The target is a phycobilisome protein from Cyanobacteriota.

Target sequence: MTEPIPPITLPPSENPQLEGQWLQQRLLRWLDTEFIPEAVNQMIAQRAAQIFMRQRMEGENDLGSLVIAIVTEMQSFDFSKSFYGEFAIANAVSDLLLESLGIDRCCGQ

Starting minibinder: NGETEEERKRRVKILNLAILFYTNKINTVKEQTKKAEEFLAAGDGSEEGKEKSRKFLAEAEDRIADYERRIAEYEAQKN

The two are predicted to dock like this:
């Protein structure tokens, strides 16, 4: 029987501000290339990175909890001019974080 | 080599997390389907955006069906 997805805990952050800057730039690049560059993409990436950085500064290292925080807090963000929504952003952040750790997210193996 | 009750509870917990993960992927596709349709209906978008919107819509139903199939497989593994 194949186990699906184990729980993931990130290593403690040594520099949450640098981590946040990295996430902001990687997420902005993802937003601009997965669809088209939209003016709102910079604000989306900034807000998601700020939420992530604050959670890491508060000691939250569980990937699921970080993703939930992004979904929850970005419910108030105005996505009306965006191709995306809070679920898409949280999933993209999760994928970027797992990629940065070298974790394979292959879903069909 | 039978499964213990503790192994079963851990396995079911992991399966439920995977089901939630794919449910969220379905929600993402539904969000983006609505946005792609709105982009095309507005009619004033770039040709790149229209092309990407049409491509996304063409693939969305199959992507959801794939995720639903994976959920069903995980549900079956709980038994």
């Amino acid at each position: 029987m194949t186990e699906p997805i184990p729980p993931i805990t990130l290593p403690p952050s040594e520099n949450p501000q640098l981590e946040g800057q990295w996430l902001q730039q990687r997420l902005l690049r993802w937003l601009d290339t997965e669809f088209i560059p939209e003016a709102v993409n910079q604000m989306i990436a900034q807000r998601a990175a700020q939420i992530f950085m604050r959670q890491r500064m508060e000691g939250e290292n569980d990937l699921g909890s970080l993703v939930i925080a992004i979904v929850t807090e970005m419910q108030s963000f105005d996505f009306s001019k965006s191709f995306y929504g809070e679920f898409a952003i949280a999933n993209a952040v999760s994928d970027l974080l797992l990629e940065s750790l070298g974790i394979d997210r292959c879903c069909g193996q | 080599n039978g499964e213990t009750e503790e192994e079963r509870k851990r396995r079911v917990k992991i399966l439920n997390l995977a089901i939630l993960f794919y449910t969220n992927k379905i929600n993402t596709v539904k969000e983006q389907t609505k946005k792609a349709e709105e982009f095309l209906a507005a009619g004033d978008g770039s040709e790149e955006g229209k092309e990407k919107s049409r491509k996304f819509l063409a693939e969305a139903e199959d992507r959801i069906a794939d995720y639903e199939r994976r959920i069903a497989e995980y549900e079956a593994q709980k038994n």

Every structure and every effect on binding described here is a computed prediction, not a measurement.

## Step 1: N27H

Is the N27H variant's predicted binding stronger or weaker? Neither; it is about equal. On the binder's first helix, histidine rests against target F87 just as asparagine does. The pose shifts, and binder I14 and L15 leave target P4 at no evident cost. The starting design remains the baseline, the best design so far.

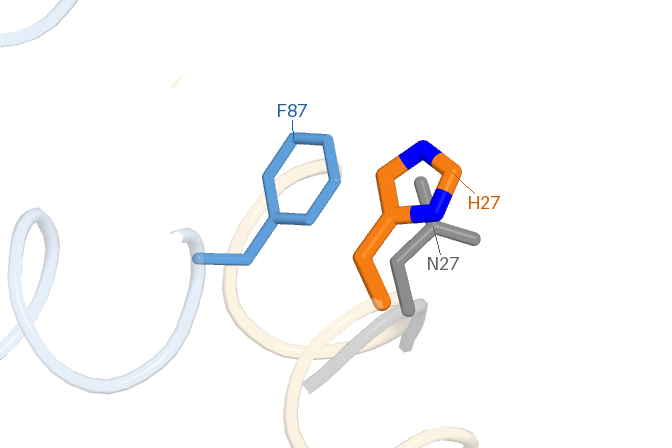
N27H beside target F87, with the old side chain in gray, the new one in orange and target residues in blue. Here and below, any dashes link polar atoms that lie close in one sampled model; the discussion ignores those that don't recur across predictions.

## Step 2: K52Q

Will K52Q let the binder engage the target more strongly? No, less strongly, the prediction says. From the second helix, binder K52 hydrogen-bonds to the backbone of target T33 and F35 and lies against F35. The variant cannot be placed reliably, but the shorter, uncharged glutamine may be a poorer partner for those backbone carbonyls. K52 stays.

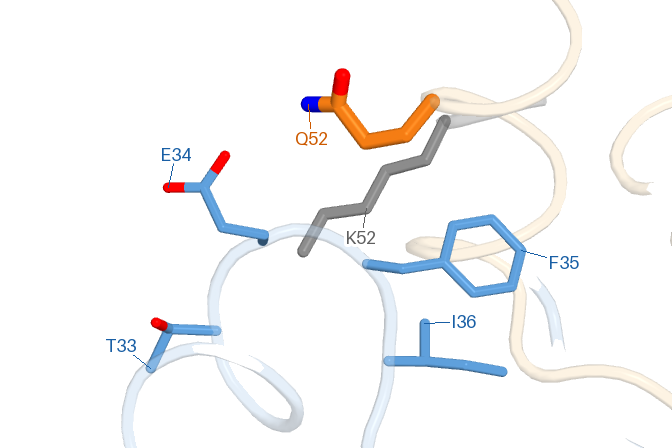
K52Q laid onto the earlier design's pose, with target T33, E34, F35 and I36.

## Step 3: T28L and E48L

Is a variant with T28L and E48L likely to gain or lose affinity? It is predicted to lose affinity. Binder T28 touches target A88 and hydrogen-bonds to N91, while binder E48 leans on target I36. Leucine cannot supply threonine's hydrogen bond, but with two substitutions and no dependable pose, neither can be singled out. Both are dropped.

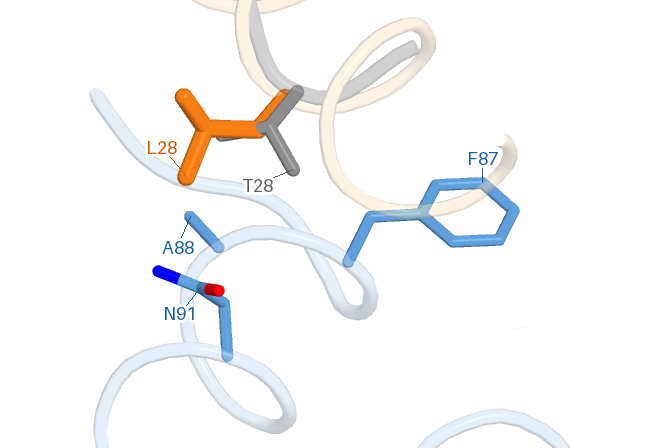
T28L with target F87, A88 and N91.

## Step 4: K35F

What's the binding verdict on K35F? Unfavorable: weaker predicted binding. Binder K35 hydrogen-bonds to the backbone of target F79 and S82 and lies along S82 and F83 in the same loop. The variant's placement is uncertain, though a phenyl ring has no donor for those bonds, which plausibly explains the loss. The baseline keeps lysine.

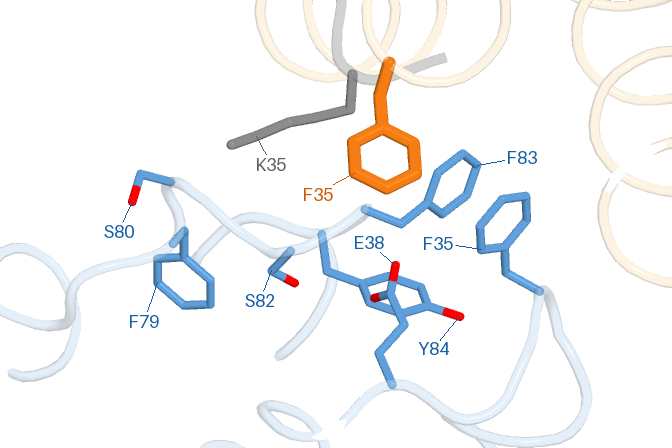
K35F with target residues including F79, S82, F83 and Y84.

## Step 5: Q32V

Stronger or weaker: which describes Q32V? Weaker, as modelled. Binder Q32, on the first helix, sits against target F83. No trustworthy pose emerges for valine, so it is only an inference that its short, branched side chain fails to reach the ring. Q32 is retained.

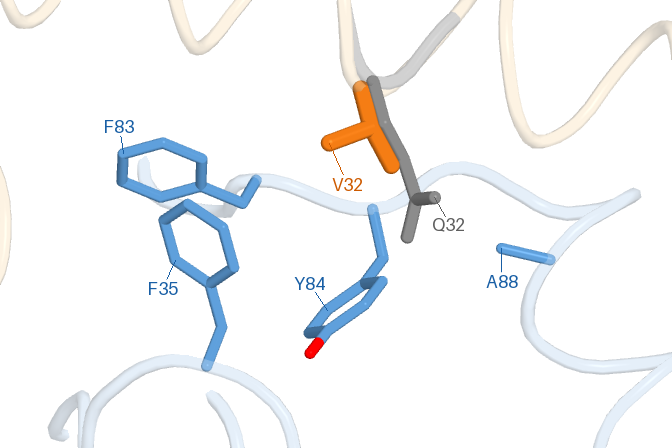
Q32V with target F35, F83, Y84 and A88.

## Step 6: I14G

Will I14G give the binder a firmer hold? Yes, predicted binding is far stronger, and this variant becomes the baseline. Binder I14 rests on target P4, whereas glycine only grazes I5, P6 and P7. Nearby, binder R10 and K13 now meet target P7, and K13 forms a salt bridge with target D62, although binder T28 loses its hydrogen bond to target N91. Removing isoleucine may let the target's N-terminal loop settle differently along the first helix, so the benefit would come through neighboring residues.

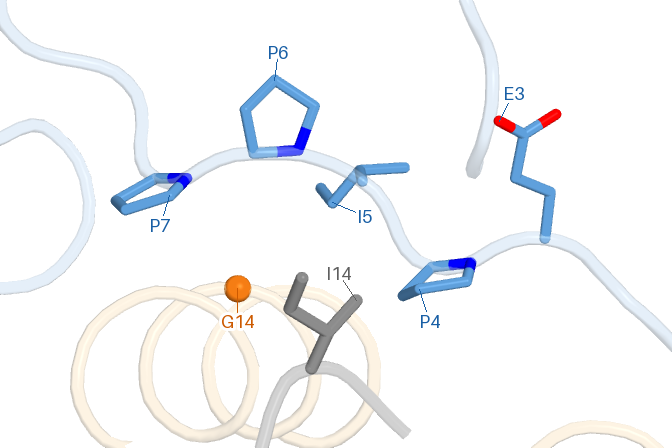
I14G with target E3, P4, I5, P6 and P7.

## Step 7: L17F and K25Y

Are L17F and K25Y together likely to raise or lower affinity? Likely neither; predicted affinity holds. Binder position 17 trades target I8 for I5, L63 and G64. At position 25, a lysine that only brushes the target becomes a tyrosine that contacts target N91 and Q109 and hydrogen-bonds to D95. Binder L20, meanwhile, loses target G64. The new contacts bring no clear advantage, and neither substitution is kept.

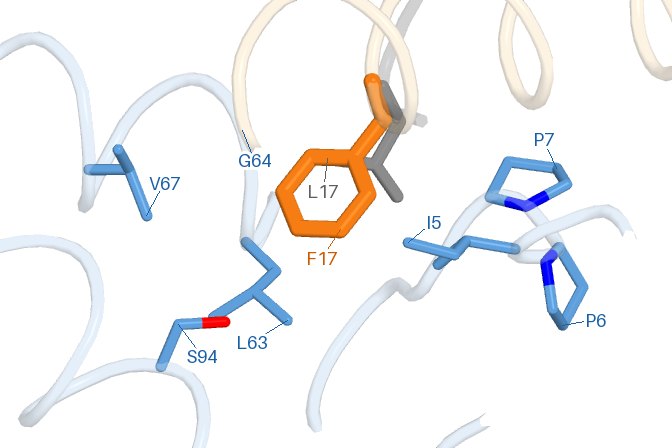
L17F with target residues including I5, L63, G64 and V67.

## Step 8: T28I

What's the verdict on T28I? Strongly unfavorable: much weaker computed binding. In the baseline, binder T28 touches target A88 and hydrogen-bonds to its backbone. Isoleucine gives up that bond and presses against target F87, A88 and N91. Farther along the helix, binder R10, K13 and L17 lose their respective contacts with target P7, D62 and I8. Extra bulk at a close approach probably disturbs the seating of the whole helix. The substitution is rejected.

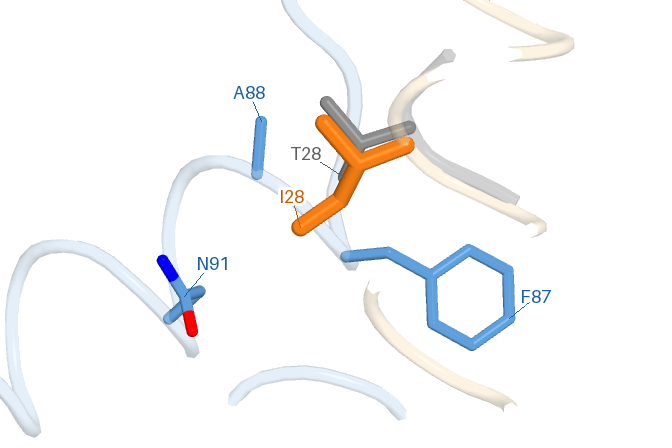
T28I with target F87, A88 and N91.

## Step 9: N27F

Does N27F make binding stronger or weaker? Neither; the predictions are about equal. Phenylalanine contacts target F87, as the binder's asparagine already does. Pairing two aromatic rings adds no apparent benefit here, and the baseline stands.

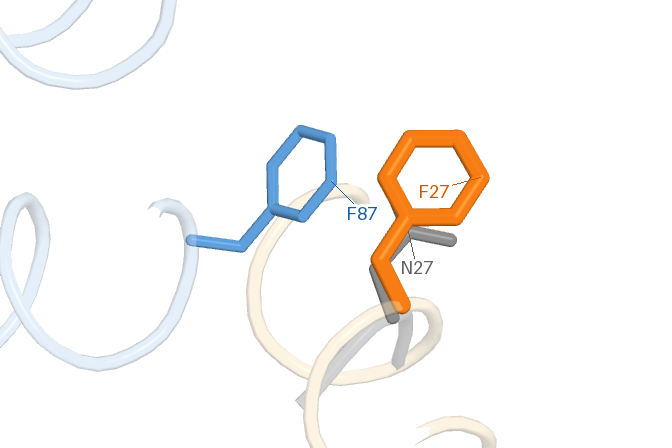
N27F beside target F87.

## Step 10: N27Y

Will N27Y let the binder engage more strongly? No, about as strongly in the model. Tyrosine also lies against target F87, and its hydroxyl finds no partner on the target. Binder position 27 appears tolerant of quite different side chains, and N27 stays.

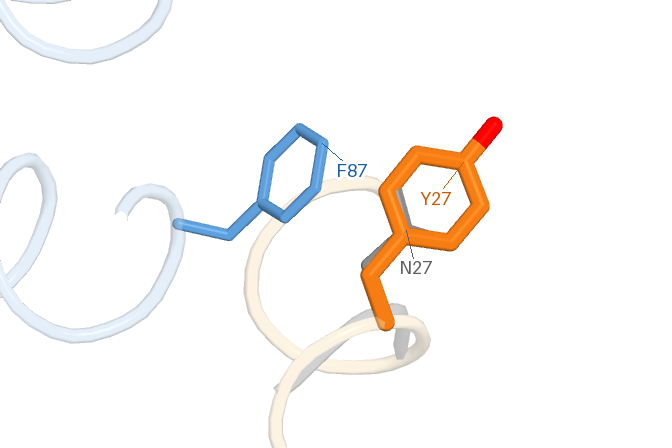
N27Y beside target F87.

## Step 11: F21L

Should F21L gain or lose affinity? It is predicted to gain, and it joins I14G in the baseline. Binder F21 contacts target L63, S94 and C107. Leucine keeps C107 and exchanges the other two for V67, while the backbone hydrogen bond to target N91 persists. A smaller, more flexible hydrophobic side chain may fit this space beside the target's helices better than a flat ring.

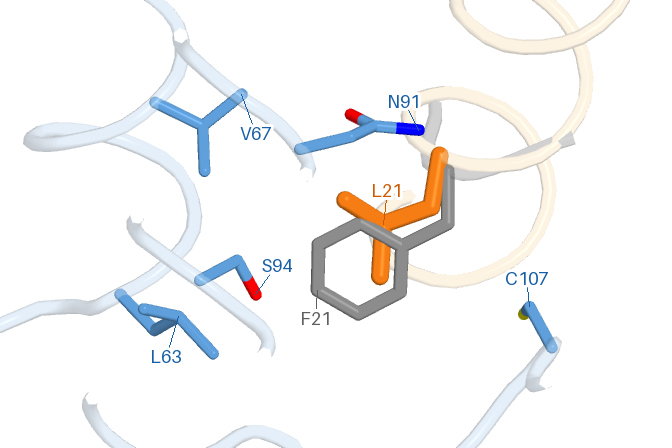
F21L with target L63, V67, N91, S94 and C107.

## Step 12: K35M

How does the verdict fall on K35M? Unfavorably: modelled binding weakens, so K35 stays. Methionine preserves the contact with target F83 but loses the hydrogen bonds to the backbone of target F79 and S82. Together with K35F, this suggests that the loop needs lysine's charged tip and that hydrophobic contact alone is insufficient.

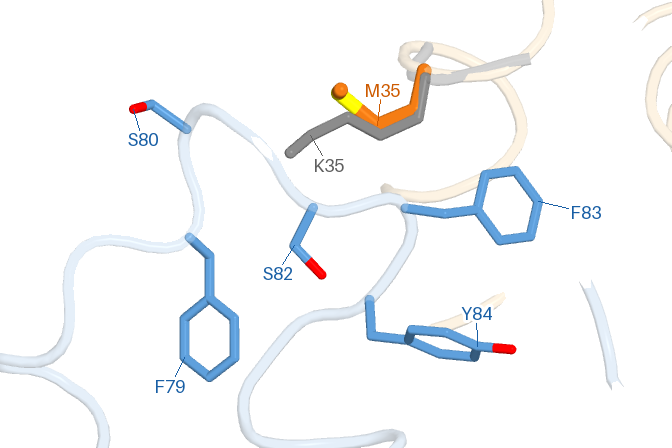
K35M with target F79, S80, S82, F83 and Y84.

## Step 13: T28A and E31Q

Is binding stronger or weaker with T28A and E31Q? Stronger, by prediction, and both enter the baseline. Alanine gives up threonine's hydrogen bond to the backbone of target A88 but nestles against F87 and A88. Binder E31 holds a negative charge near target E86, whereas neutral glutamine hydrogen-bonds to E86 and touches F87. Relief of repulsion and an easier fit are both plausible, but their shares cannot be separated.

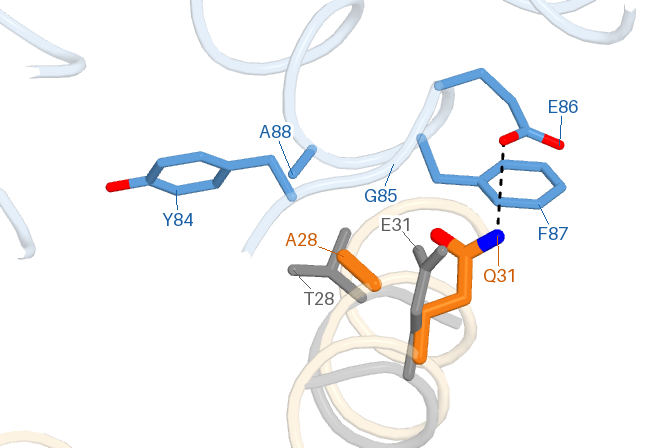
T28A and E31Q with target Y84, G85, E86, F87 and A88.

## Step 14: K25Y

Will K25Y alone strengthen engagement? No, expected binding is about the same. In this baseline, binder K25 touches target C107 and hydrogen-bonds to the backbone of G108. Tyrosine instead touches target N91 and bonds to D95. This looks like an even exchange, and K25 remains.

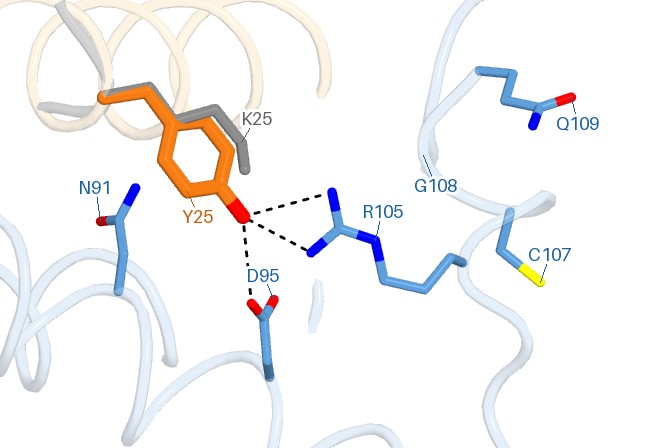
K25Y with target residues including N91, D95, C107 and G108.

## Step 15: Y22F

Is Y22F likely to gain or lose affinity? Probably neither; computed affinity holds. Either ring rests on target C107, suggesting that the hydroxyl of binder Y22 contributes little. The baseline is unchanged.

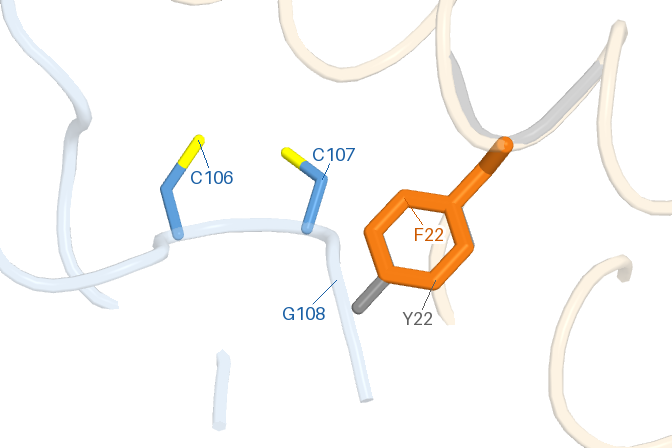
Y22F with target C106, C107 and G108.

## Step 16: G14W

What's the binding verdict on G14W? Indifferent: no real predicted change, so G14 stays. Where glycine skims the target's N-terminal loop, tryptophan lies against target I5, P6 and C106. Binder K13 picks up target I8, but R10 and K13 both lose target P7, and binder E73 loses its hydrogen bond to target T2. Since so large a residue is tolerated, size alone cannot explain glycine's advantage over isoleucine. Isoleucine's branching close to the backbone may matter more.

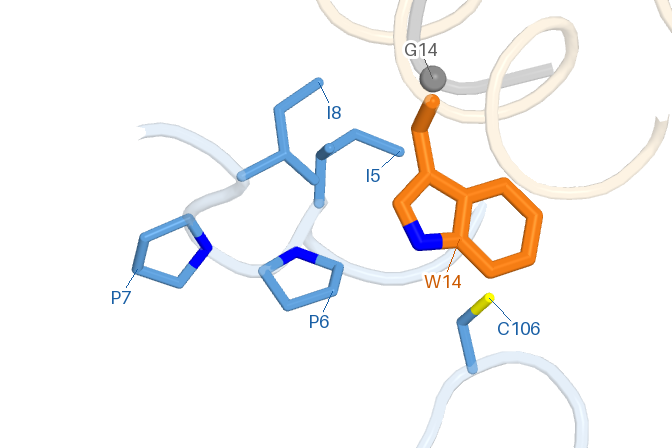
G14W with target I5, P6, P7, I8 and C106.

## Step 17: Y22L

Which word fits Y22L, stronger or weaker? Neither; modelled binding is about equal. Leucine maintains tyrosine's contact with target C107, although binder K25 loses its own. An aromatic ring seems unnecessary here, but with no gain, Y22 is kept.

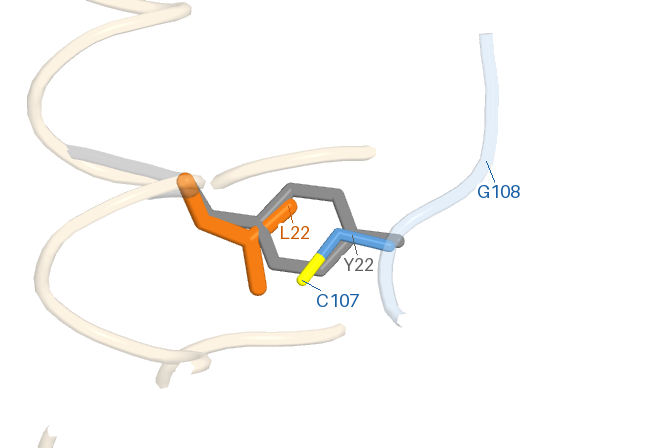
Y22L with target C107 and G108.

## Step 18: N24R

Will N24R let the binder engage more strongly? No, it is predicted to bind less strongly, and N24 stays. Binder N24 fits against target F87 and N91 and hydrogen-bonds to N91. Arginine keeps a bond to N91 but shifts its packing to target V67. Contacts with the target's N-terminal loop rearrange: binder G14 gains a backbone hydrogen bond with I5, while binder R10 loses P7. The salt bridge from binder K13 to target D62 also breaks. The longer side chain may unsettle the helix's fit.

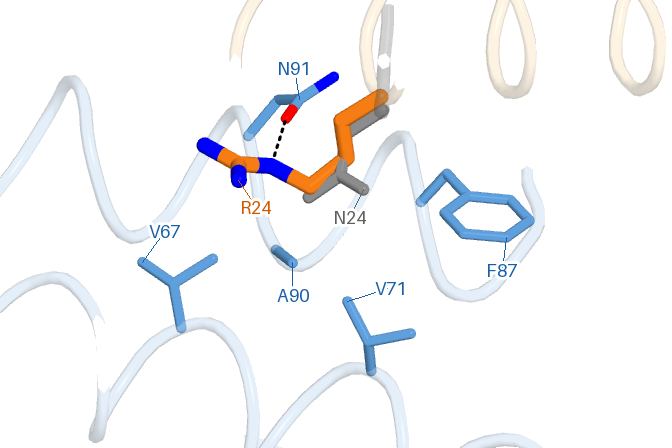
N24R with target V67, V71, F87, A90 and N91.

## Which design ranks highest?

The variant carrying I14G, F21L, T28A and E31Q leads the series, with a confidently modelled interface and far better predicted binding than the start.

Final sequence: NGETEEERKRRVKGLNLAILLYTNKINAVKQQTKKAEEFLAAGDGSEEGKEKSRKFLAEAEDRIADYERRIAEYEAQKN

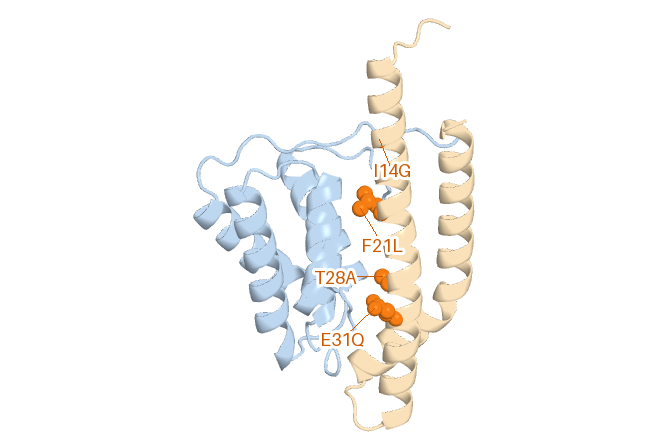
The whole final complex, with the target in pale blue, the binder in pale orange and side chains that differ from the start as orange spheres.

## What does this target want from a binder?

The predictions favor a closely seated first helix with hydrophobic side chains along its middle. Binder L17 and A18 meet target I5, while L20 and L21 meet target V67, with leucine preferred to phenylalanine at 21. Glycine or tryptophan suits position 14; with glycine, R10 and K13 reach target P7 and K13 pairs with target D62.

Along the target helix spanning E86 to N91, they favor compact N24 and the combination of small A28 with neutral, polar Q31. The neighboring target loops are best served by Q32 against target F83 and by lysines at 35 and 52 that donate hydrogen bonds to the target's backbone. Binder positions 22, 25 and 27 tolerate the alternatives tried.

The predictions argue against isoleucine at 14 or 28, arginine at 24, valine at 32, hydrophobic replacements at 35 and glutamine at 52. Larger side chains often add local contacts here without improving modelled binding, so each is best judged by what happens across the whole interface.